Minibinder variants against a Tribolium takeout-like protein

An arginine stood out at this site on the Tribolium takeout-like protein, its charge set just ahead of a run of hydrophobic loop residues. All structures and changes in binding described here were predicted by computation, and none was measured.

Target sequence: MKKCTLFLFLLVLAFGENAKLPSTFKKCDQSKSDLNSCLTAAIKNAMEQLTEPIKEVGLPSMEPLEVPSLVIGAGTGPVQFQQNYKNLKISGYTKIDQLEATFKDNHLKIAVVFPEIKLVFEYEINGRILVLPISGKGPGAITMVKPKFVIDFPLEEYEKNGTKYYKVGKETLSMQPQKMHFELENLFNGDKLLASNVLQIMNDNWKEVYGDVQASYEEAFGKIFTSIFNNFLSKVPKSDLFDGV

Starting 94-residue minibinder: MVKMNFAILMFYVEFMRYYAALNGNDKEILDLADDLEEFFVKHKGSDGYVSASDEDLEELERILEKHESNSDSPQIHTIVADFRYIVAKAKARA

Folding the sequences together gives this model.
């Protein structure tokens, strides 16, 4: 009886390490000349399905994407804020205006335009503007209007128990909205006049404000997307992800 | 021509004045703020940007150097470094 129980337990563990591509996802052939147009359609379709998690392949809901904690590192220059987000919820990833995917030399590049991406969170900031120490803690939101995301996933192959998988190397993300809007409650510890003036200047000059922190945002969100994609890739063998391999 | 956003530059000047007020009306910071405001207003265009030629940027550097060399204040040295950073960033975009 103990030997049969151990055997069944080992079978469950071995079976649980490999998952098939969801039947609702499109599978593309790496050997065909239409690979990129196939991937463009397949990735758009897959992202639009993530209004619910697909747990068997480790994909979360992307409506909203929930990030329990996120740190945006302080920049350099006259405005230096470390931003700590808690209970971050990001909406808008499942509605896509435009998407293009290319796969070449084991790089998967995805360029996507969304109608709107909205971040809702509890924030804490500590830092400075010039010599003025600043802090704030409370509810916040950031709205990105028609943002363009361009992510490059360099894929590396590895083998586990004779089966080939992909993993993401060092990703790069470009994240450029057409407009940004900031909402931060209790900025400057409730100095309403100062907070109102600062928020108005930030929103009227969002390009310069975002430009100072853009690299930090792109790094943080790039790591989130890579973590999600790596979790998926670790469950789906290369041969189940692509035909022609 | 280097272009810098006037509203943001004046936001920094007003933050300097706010800091000075919280710190006993720090005269060195107020004097630097006054000199910077005078420069930014002098070179403001109708498009809401400070437009600075190489000669104008040399004038700005002379203002920064004057205050830096006349003060042991770490706050003055930080402000001067921050405005040099702003100028360098604006030059990179030009």
């Amino acid at each position: 009886m103990k030997k049969c129980t151990l055997f069944l337990f080992l079978l469950v563990l071995a079976f649980g390490e490999n998952a098939k591509l969801p039947s609702t996802f499109k599978k593309c052939d790496q050997s065909k000349s239409d690979l990129n147009s196939c991937l463009t359609a397949a990735i758009k379709n897959a992202m639009e399905q993530l209004t619910e998690p697909i747990k068997e392949v480790g994909l979360p809901s992307m409506e909203p994407l929930e990030v329990p904690s996120l740190v945006i590192g302080a920049g350099t220059g006259p405005v230096q804020f470390q931003q700590n987000y808690k209970n971050l919820k990001i909406s808008g990833y499942t509605k896509i205006d435009q998407l293009e995917a290319t796969f070449k030399d084991n790089h998967l590049k995805i360029a996507v335009v969304f109608p709107e991406i909205k971040l809702v969170f509890e924030y804490e900031i500590n830092g400075r503007i010039l010599v003025l120490p600043i802090s704030g803690k409370g509810p916040g939101a950031i709205t990105m209007v028609k943002p363009k995301f361009v992510i490059d996933f360099p894929l590396e192959e590895y083998e586990k128990n004779g089966t080939k998988y992909y993993k993401v190397g060092k990703e790069t993300l470009s994240m450029q909205p057409q407009k940004m809007h900031f909402e931060l409650e209790n900025l400057f510890n409730g100095d309403k006049l100062l907070a109102s003036n600062v928020l108005q200047i930030m929103n009227d000059n969002w390009k310069e404000v975002y430009g100072d922190v853009q690299a930090s945002y792109e790094e943080a969100f790039g790591k989130i997307f890579t973590s999600i994609f790596n979790n998926f890739l670790s469950k789906v063998p290369k041969s189940d992800l692509f035909d022609g391999v | 021509m280097v272009k810098m956003n006037f509203a943001i530059l004046m936001f920094y000047v007003e933050f300097m004045r706010y800091y000075a007020a919280l710190n006993g009306n720090d005269k060195e910071i107020l004097d630097l703020a006054d000199d910077l405001e005078e420069f930014f207003v002098k070179h403001k265009g109708s498009d809401g940007y400070v437009s600075a030629s190489d000669e104008d940027l040399e004038e700005l550097e002379r203002i920064l150097e004057k205050h830096e060399s006349n003060s042991d204040s770490p706050q003055i040295h930080t402000i001067v470094a921050d405005f040099r950073y702003i100028v360098a960033k604006a030059k990179a975009r030009a």

The arginine, target R128, formed a salt bridge with D82 on binder helix 4. That helix also covered the target's T76–P78 loop and V131. Binder helix 1 laid aromatic side chains across the hydrophobic run, I129–L132, and the target helix bearing L194, V198 and I201. Each trial mutated the baseline, meaning the best design so far, and was compared with it.

Trial 1. Y49H scored about level with the baseline. The tyrosine, on binder strand 2, had only grazed target E208, and histidine made no lasting contact. Binder N5 also lost its hydrogen bond to E208, at no evident cost.

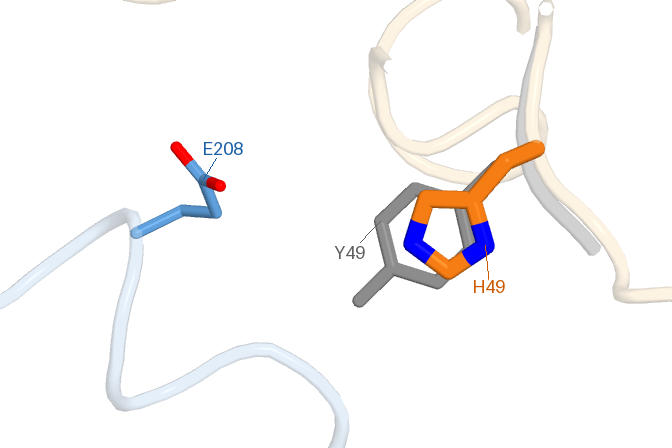
Y49H beside target E208, with the old side chain in gray, the new one in orange and the target residue in blue. In every panel, a dashed line is a polar contact in that particular model; the discussion ignores those that don't recur across predictions.

Trial 2. F11Y+M16W sent computed binding sharply down. On helix 1, F11 had rested against target I129, V198 and I201, while M16 just brushed L130. The variant could not be placed reliably. A hydroxyl in a greasy patch or crowding by tryptophan might have been responsible, but the two were not separated.

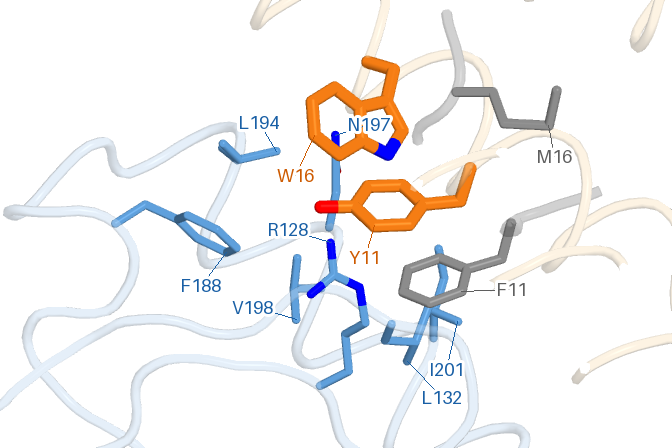
F11Y+M16W with nearby target residues, including L132, L194, V198 and I201.

Trial 3. K89R left computed binding essentially unchanged. Arginine kept the salt bridge that lysine had made from helix 4 to target D212, suggesting that either positive side chain could serve.

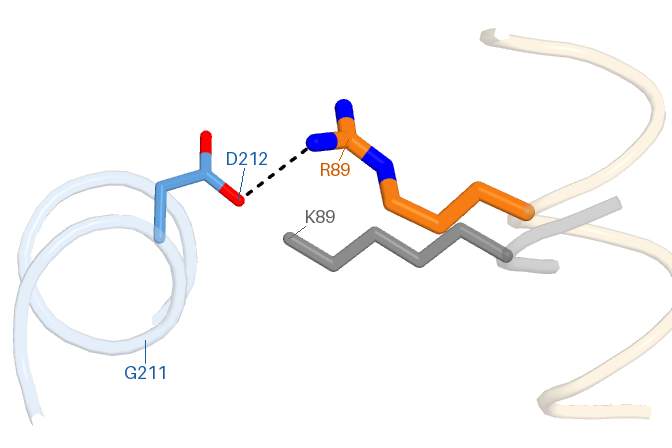
K89R beside target G211 and D212.

Trial 4. Y18M performed much like the baseline in silico. This helix 1 position traded target L132 and L194 for N197 and I201. Binder F15 gained contact with target I201, and binder Y19 with P133, while binder N5 let go of N205 and E208. The new packing may have offset the lost hydrogen bonds.

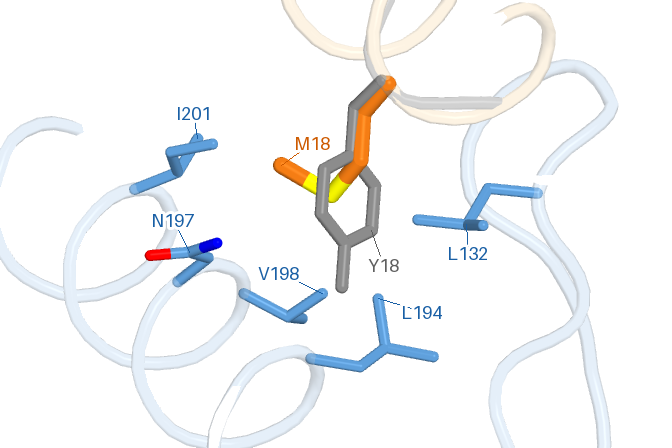
Y18M among target L132, L194, N197 and I201, with the old binder superposed on the new pose.

Trial 5. D82P made the design far less likely to bind, by the model. The aspartate had paired with target R128 and lain against P78 and L130, and no dependable complex emerged for the variant. Proline removes both the charge and a backbone hydrogen-bond donor, so it may also have distorted helix 4.

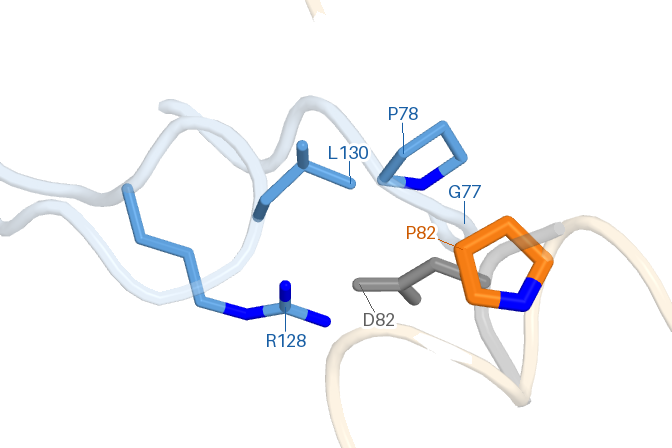
D82P near target P78, R128 and L130, with the variant superposed on the earlier pose.

Trial 6. Y18F+D82P scored below the baseline. Y18 had contacted target L132 and L194, and D82 had bridged to R128, but the new residues' positions were uncertain. Proline was the likelier cause, given its effect alone, and the role of the missing hydroxyl remained unclear.

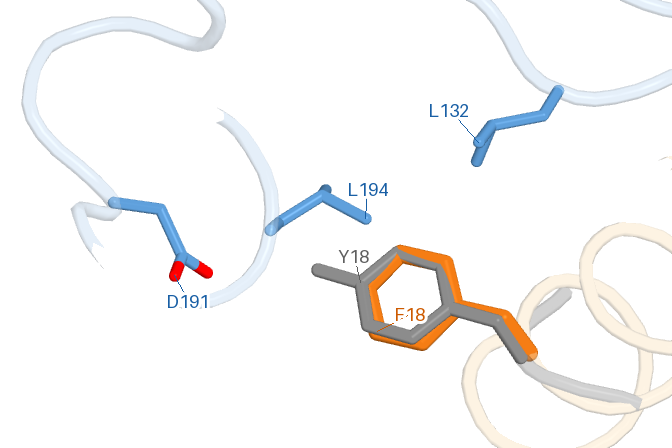
Y18F near target L132, D191 and L194, with the variant superposed on the earlier pose.

Trial 7. F15Y+D82Q underperformed in silico. F15, on helix 1, had sat among target I129, L132 and L194, an awkward setting for a hydroxyl, and glutamine removed the charge facing target R128. Either could have hurt, and no trustworthy binding geometry was available to distinguish them.

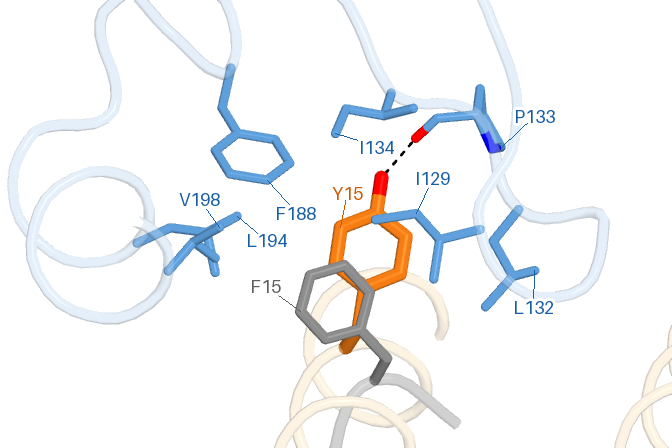
F15Y among target residues including I129, L132, F188 and L194.

Trial 8. With Y49Q+K89Y, computed binding went down. Y49 had been marginal at target E208, whereas K89 had paired with D212. Losing that salt bridge was a plausible cause, although the mutations came together and the variant's placement was unresolved.

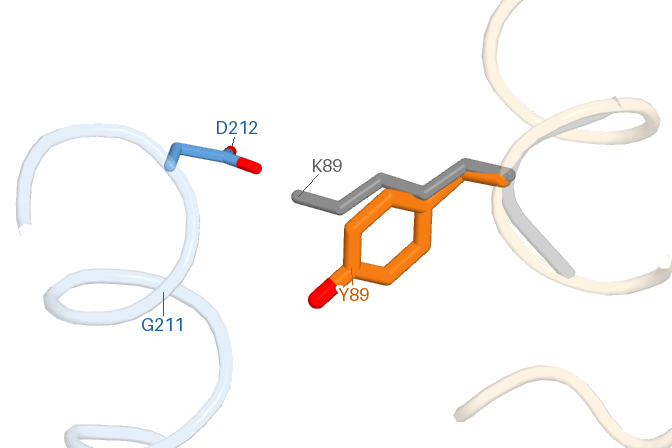
K89Y beside target G211 and D212, with the variant superposed on the earlier pose.

Trial 9. F11D+L22F was less likely to bind than the baseline, by the model. Aspartate put a charge where F11 had met target I129, V198 and I201, while L22, further along helix 1, had only skimmed L132. No convincing arrangement was found. Burying a carboxylate is costly, but a contribution from L22F could not be excluded.

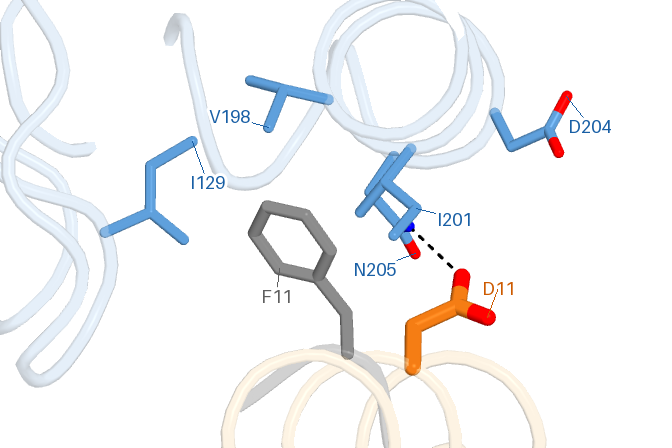
F11D with target residues including I129, V198 and I201.

Trial 10. Y12F made no appreciable difference to computed binding. This helix 1 ring stayed against target P78, V79 and L130 and added I129, while binder N5 lost its packing against E208. The hydroxyl appeared dispensable, and the starting design remained the baseline.

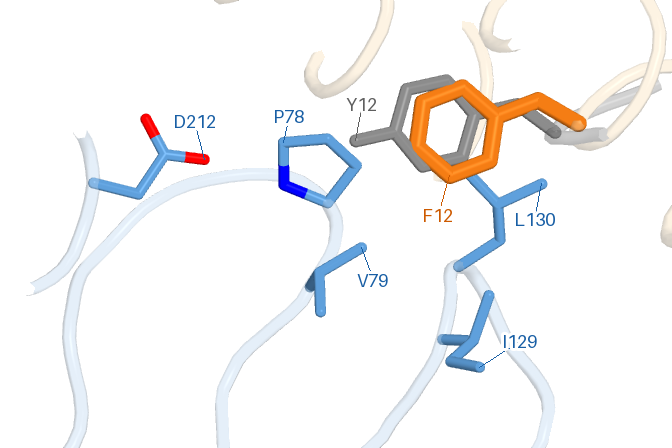
Y12F with target P78, V79, I129, L130 and D212.

Trial 11. F15I scored far above the baseline and was carried forward. Isoleucine retained target I129 and L132 but gave up L194, and binder N5 lost its hydrogen bond to E208. Those losses did not explain the gain. Perhaps a smaller, branched side chain seated helix 1 against the loop more comfortably than a ring.

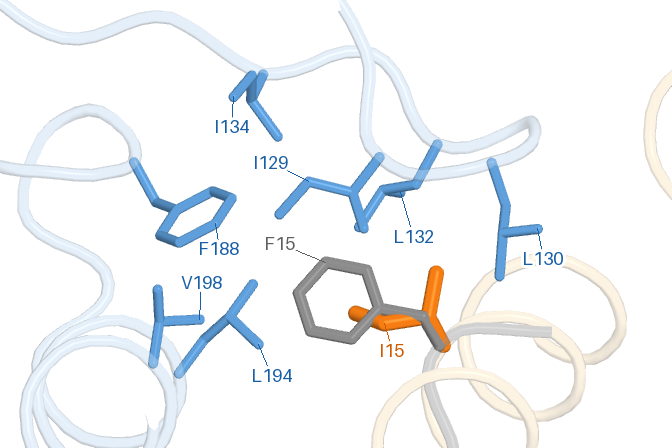
F15I among target residues including I129, L130, L132 and L194.

Trial 12. Q75I scored far below the new baseline. Glutamine and isoleucine both touched target V131 from helix 4, so the contacts offered no explanation. Facing a hydrophobic residue was evidently not enough to make isoleucine suitable here.

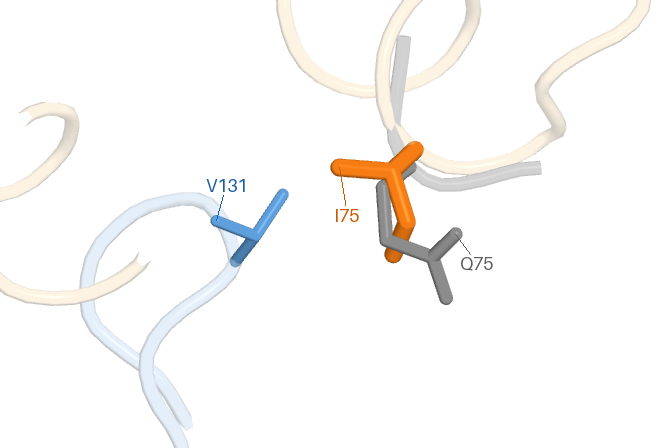
Q75I beside target V131.

Trial 13. E14W+R93Q outperformed the baseline in silico, and both mutations were kept alongside F15I. E14, on helix 1, had made no persistent contact, whereas tryptophan reached target L193, L194 and N197. On helix 4, R93Q gave up a faint contact with target E208, while binder N5 regained its hydrogen bond to that residue. Covering the leucines with an indole was an attractive explanation, but neither mutation was tried alone.

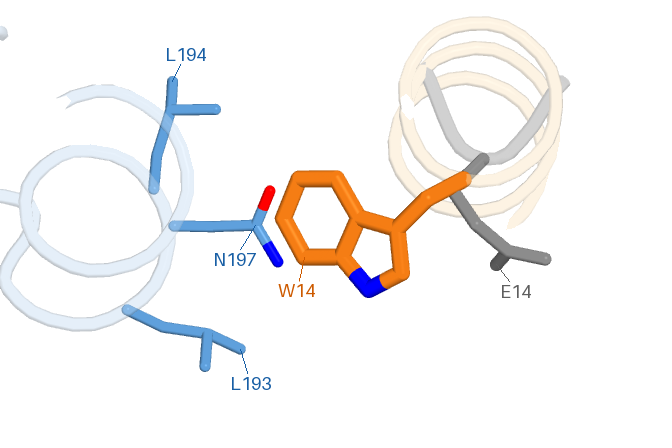
E14W with target L193, L194 and N197.

Trial 14. Y12L+Y18I brought computed binding down. In the current baseline, Y12 spanned target P78, V79, I129 and L130, while Y18 lay against L132 and L194 and hydrogen-bonded to D191. Leucine kept only L130, and isoleucine scarcely reached L132. Binder M16 settled against target L130, apparently too little to replace the rings' coverage.

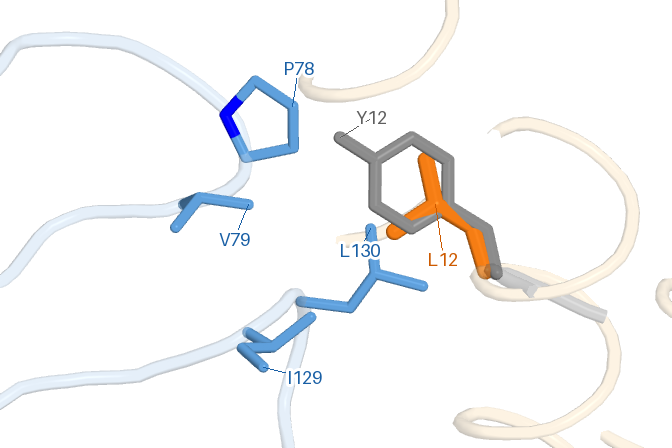
Y12L with target P78, V79, I129 and L130.

Trial 15. F11L underperformed the baseline in silico. Phenylalanine had contacted target I129, N197, V198 and I201, but leucine held only V198 and I201. The ring's reach from the target helix to the loop therefore seemed to matter beyond hydrophobicity alone.

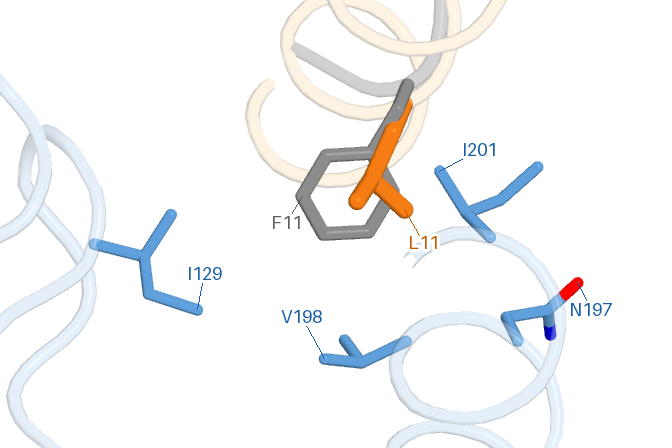
F11L with target I129, N197, V198 and I201.

Trial 16. Y12Q+Y18W was much less likely to bind, by the model. Glutamine kept target L130 but lost P78, V79 and I129. Tryptophan retained L132 and L194 and added L193, while forfeiting the hydrogen bond to D191. As in trial 14, losing the ring at binder position 12 was a reasonable suspect, though position 18 changed both times.

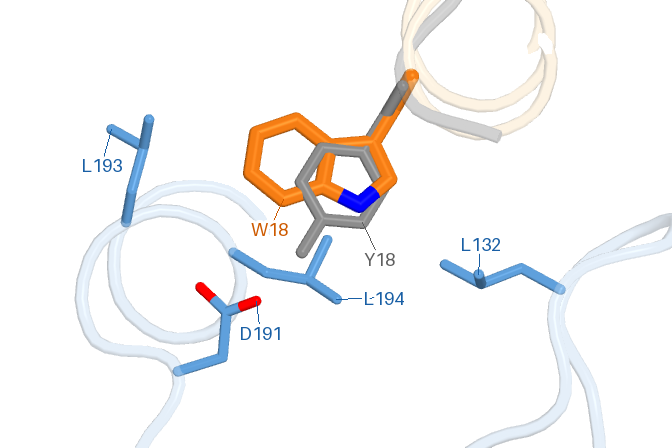
Y18W with target L132, D191, L193 and L194.

The best design overall came from trial 13. It carried E14W+F15I+R93Q, and its computed binding was far above that of the start.

Final sequence: MVKMNFAILMFYVWIMRYYAALNGNDKEILDLADDLEEFFVKHKGSDGYVSASDEDLEELERILEKHESNSDSPQIHTIVADFRYIVAKAKAQA

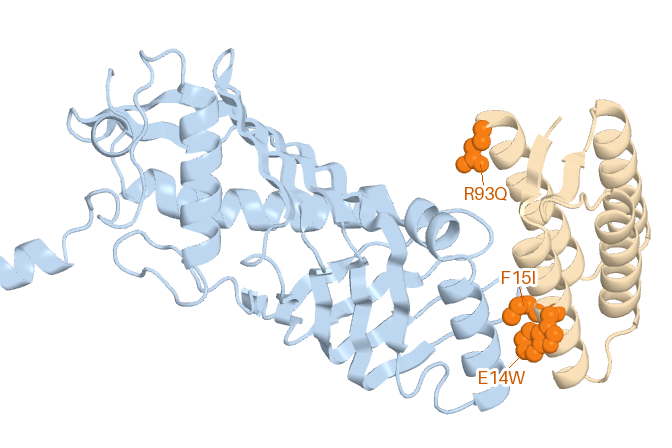
The whole final complex, with the target in pale blue, the binder in pale orange and binder W14, I15 and Q93 as orange spheres.

The predictions favored a hydrophobic helix 1 face with side chains sized to their places. On the binder, that meant phenylalanine at 11 to span target I129 and I201, tyrosine or phenylalanine at 12 against P78 and L130, and a compact isoleucine at 15 against I129 and L132. Tryptophan at 14, over target L193 and L194, was favored together with glutamine at 93. Position 18 kept its tyrosine, although methionine was tolerated in the starting design.

Around that face, the favored design retained polar residues: binder D82 opposite target R128, a positive side chain at 89 opposite D212, and glutamine at 75 beside V131. The model argued directly against proline at 82, isoleucine at 75 and leucine at 11. Paired mutations suggested, less firmly, avoiding added polarity at 11 or 15, loss of the ring at 12 and loss of the charge at 89.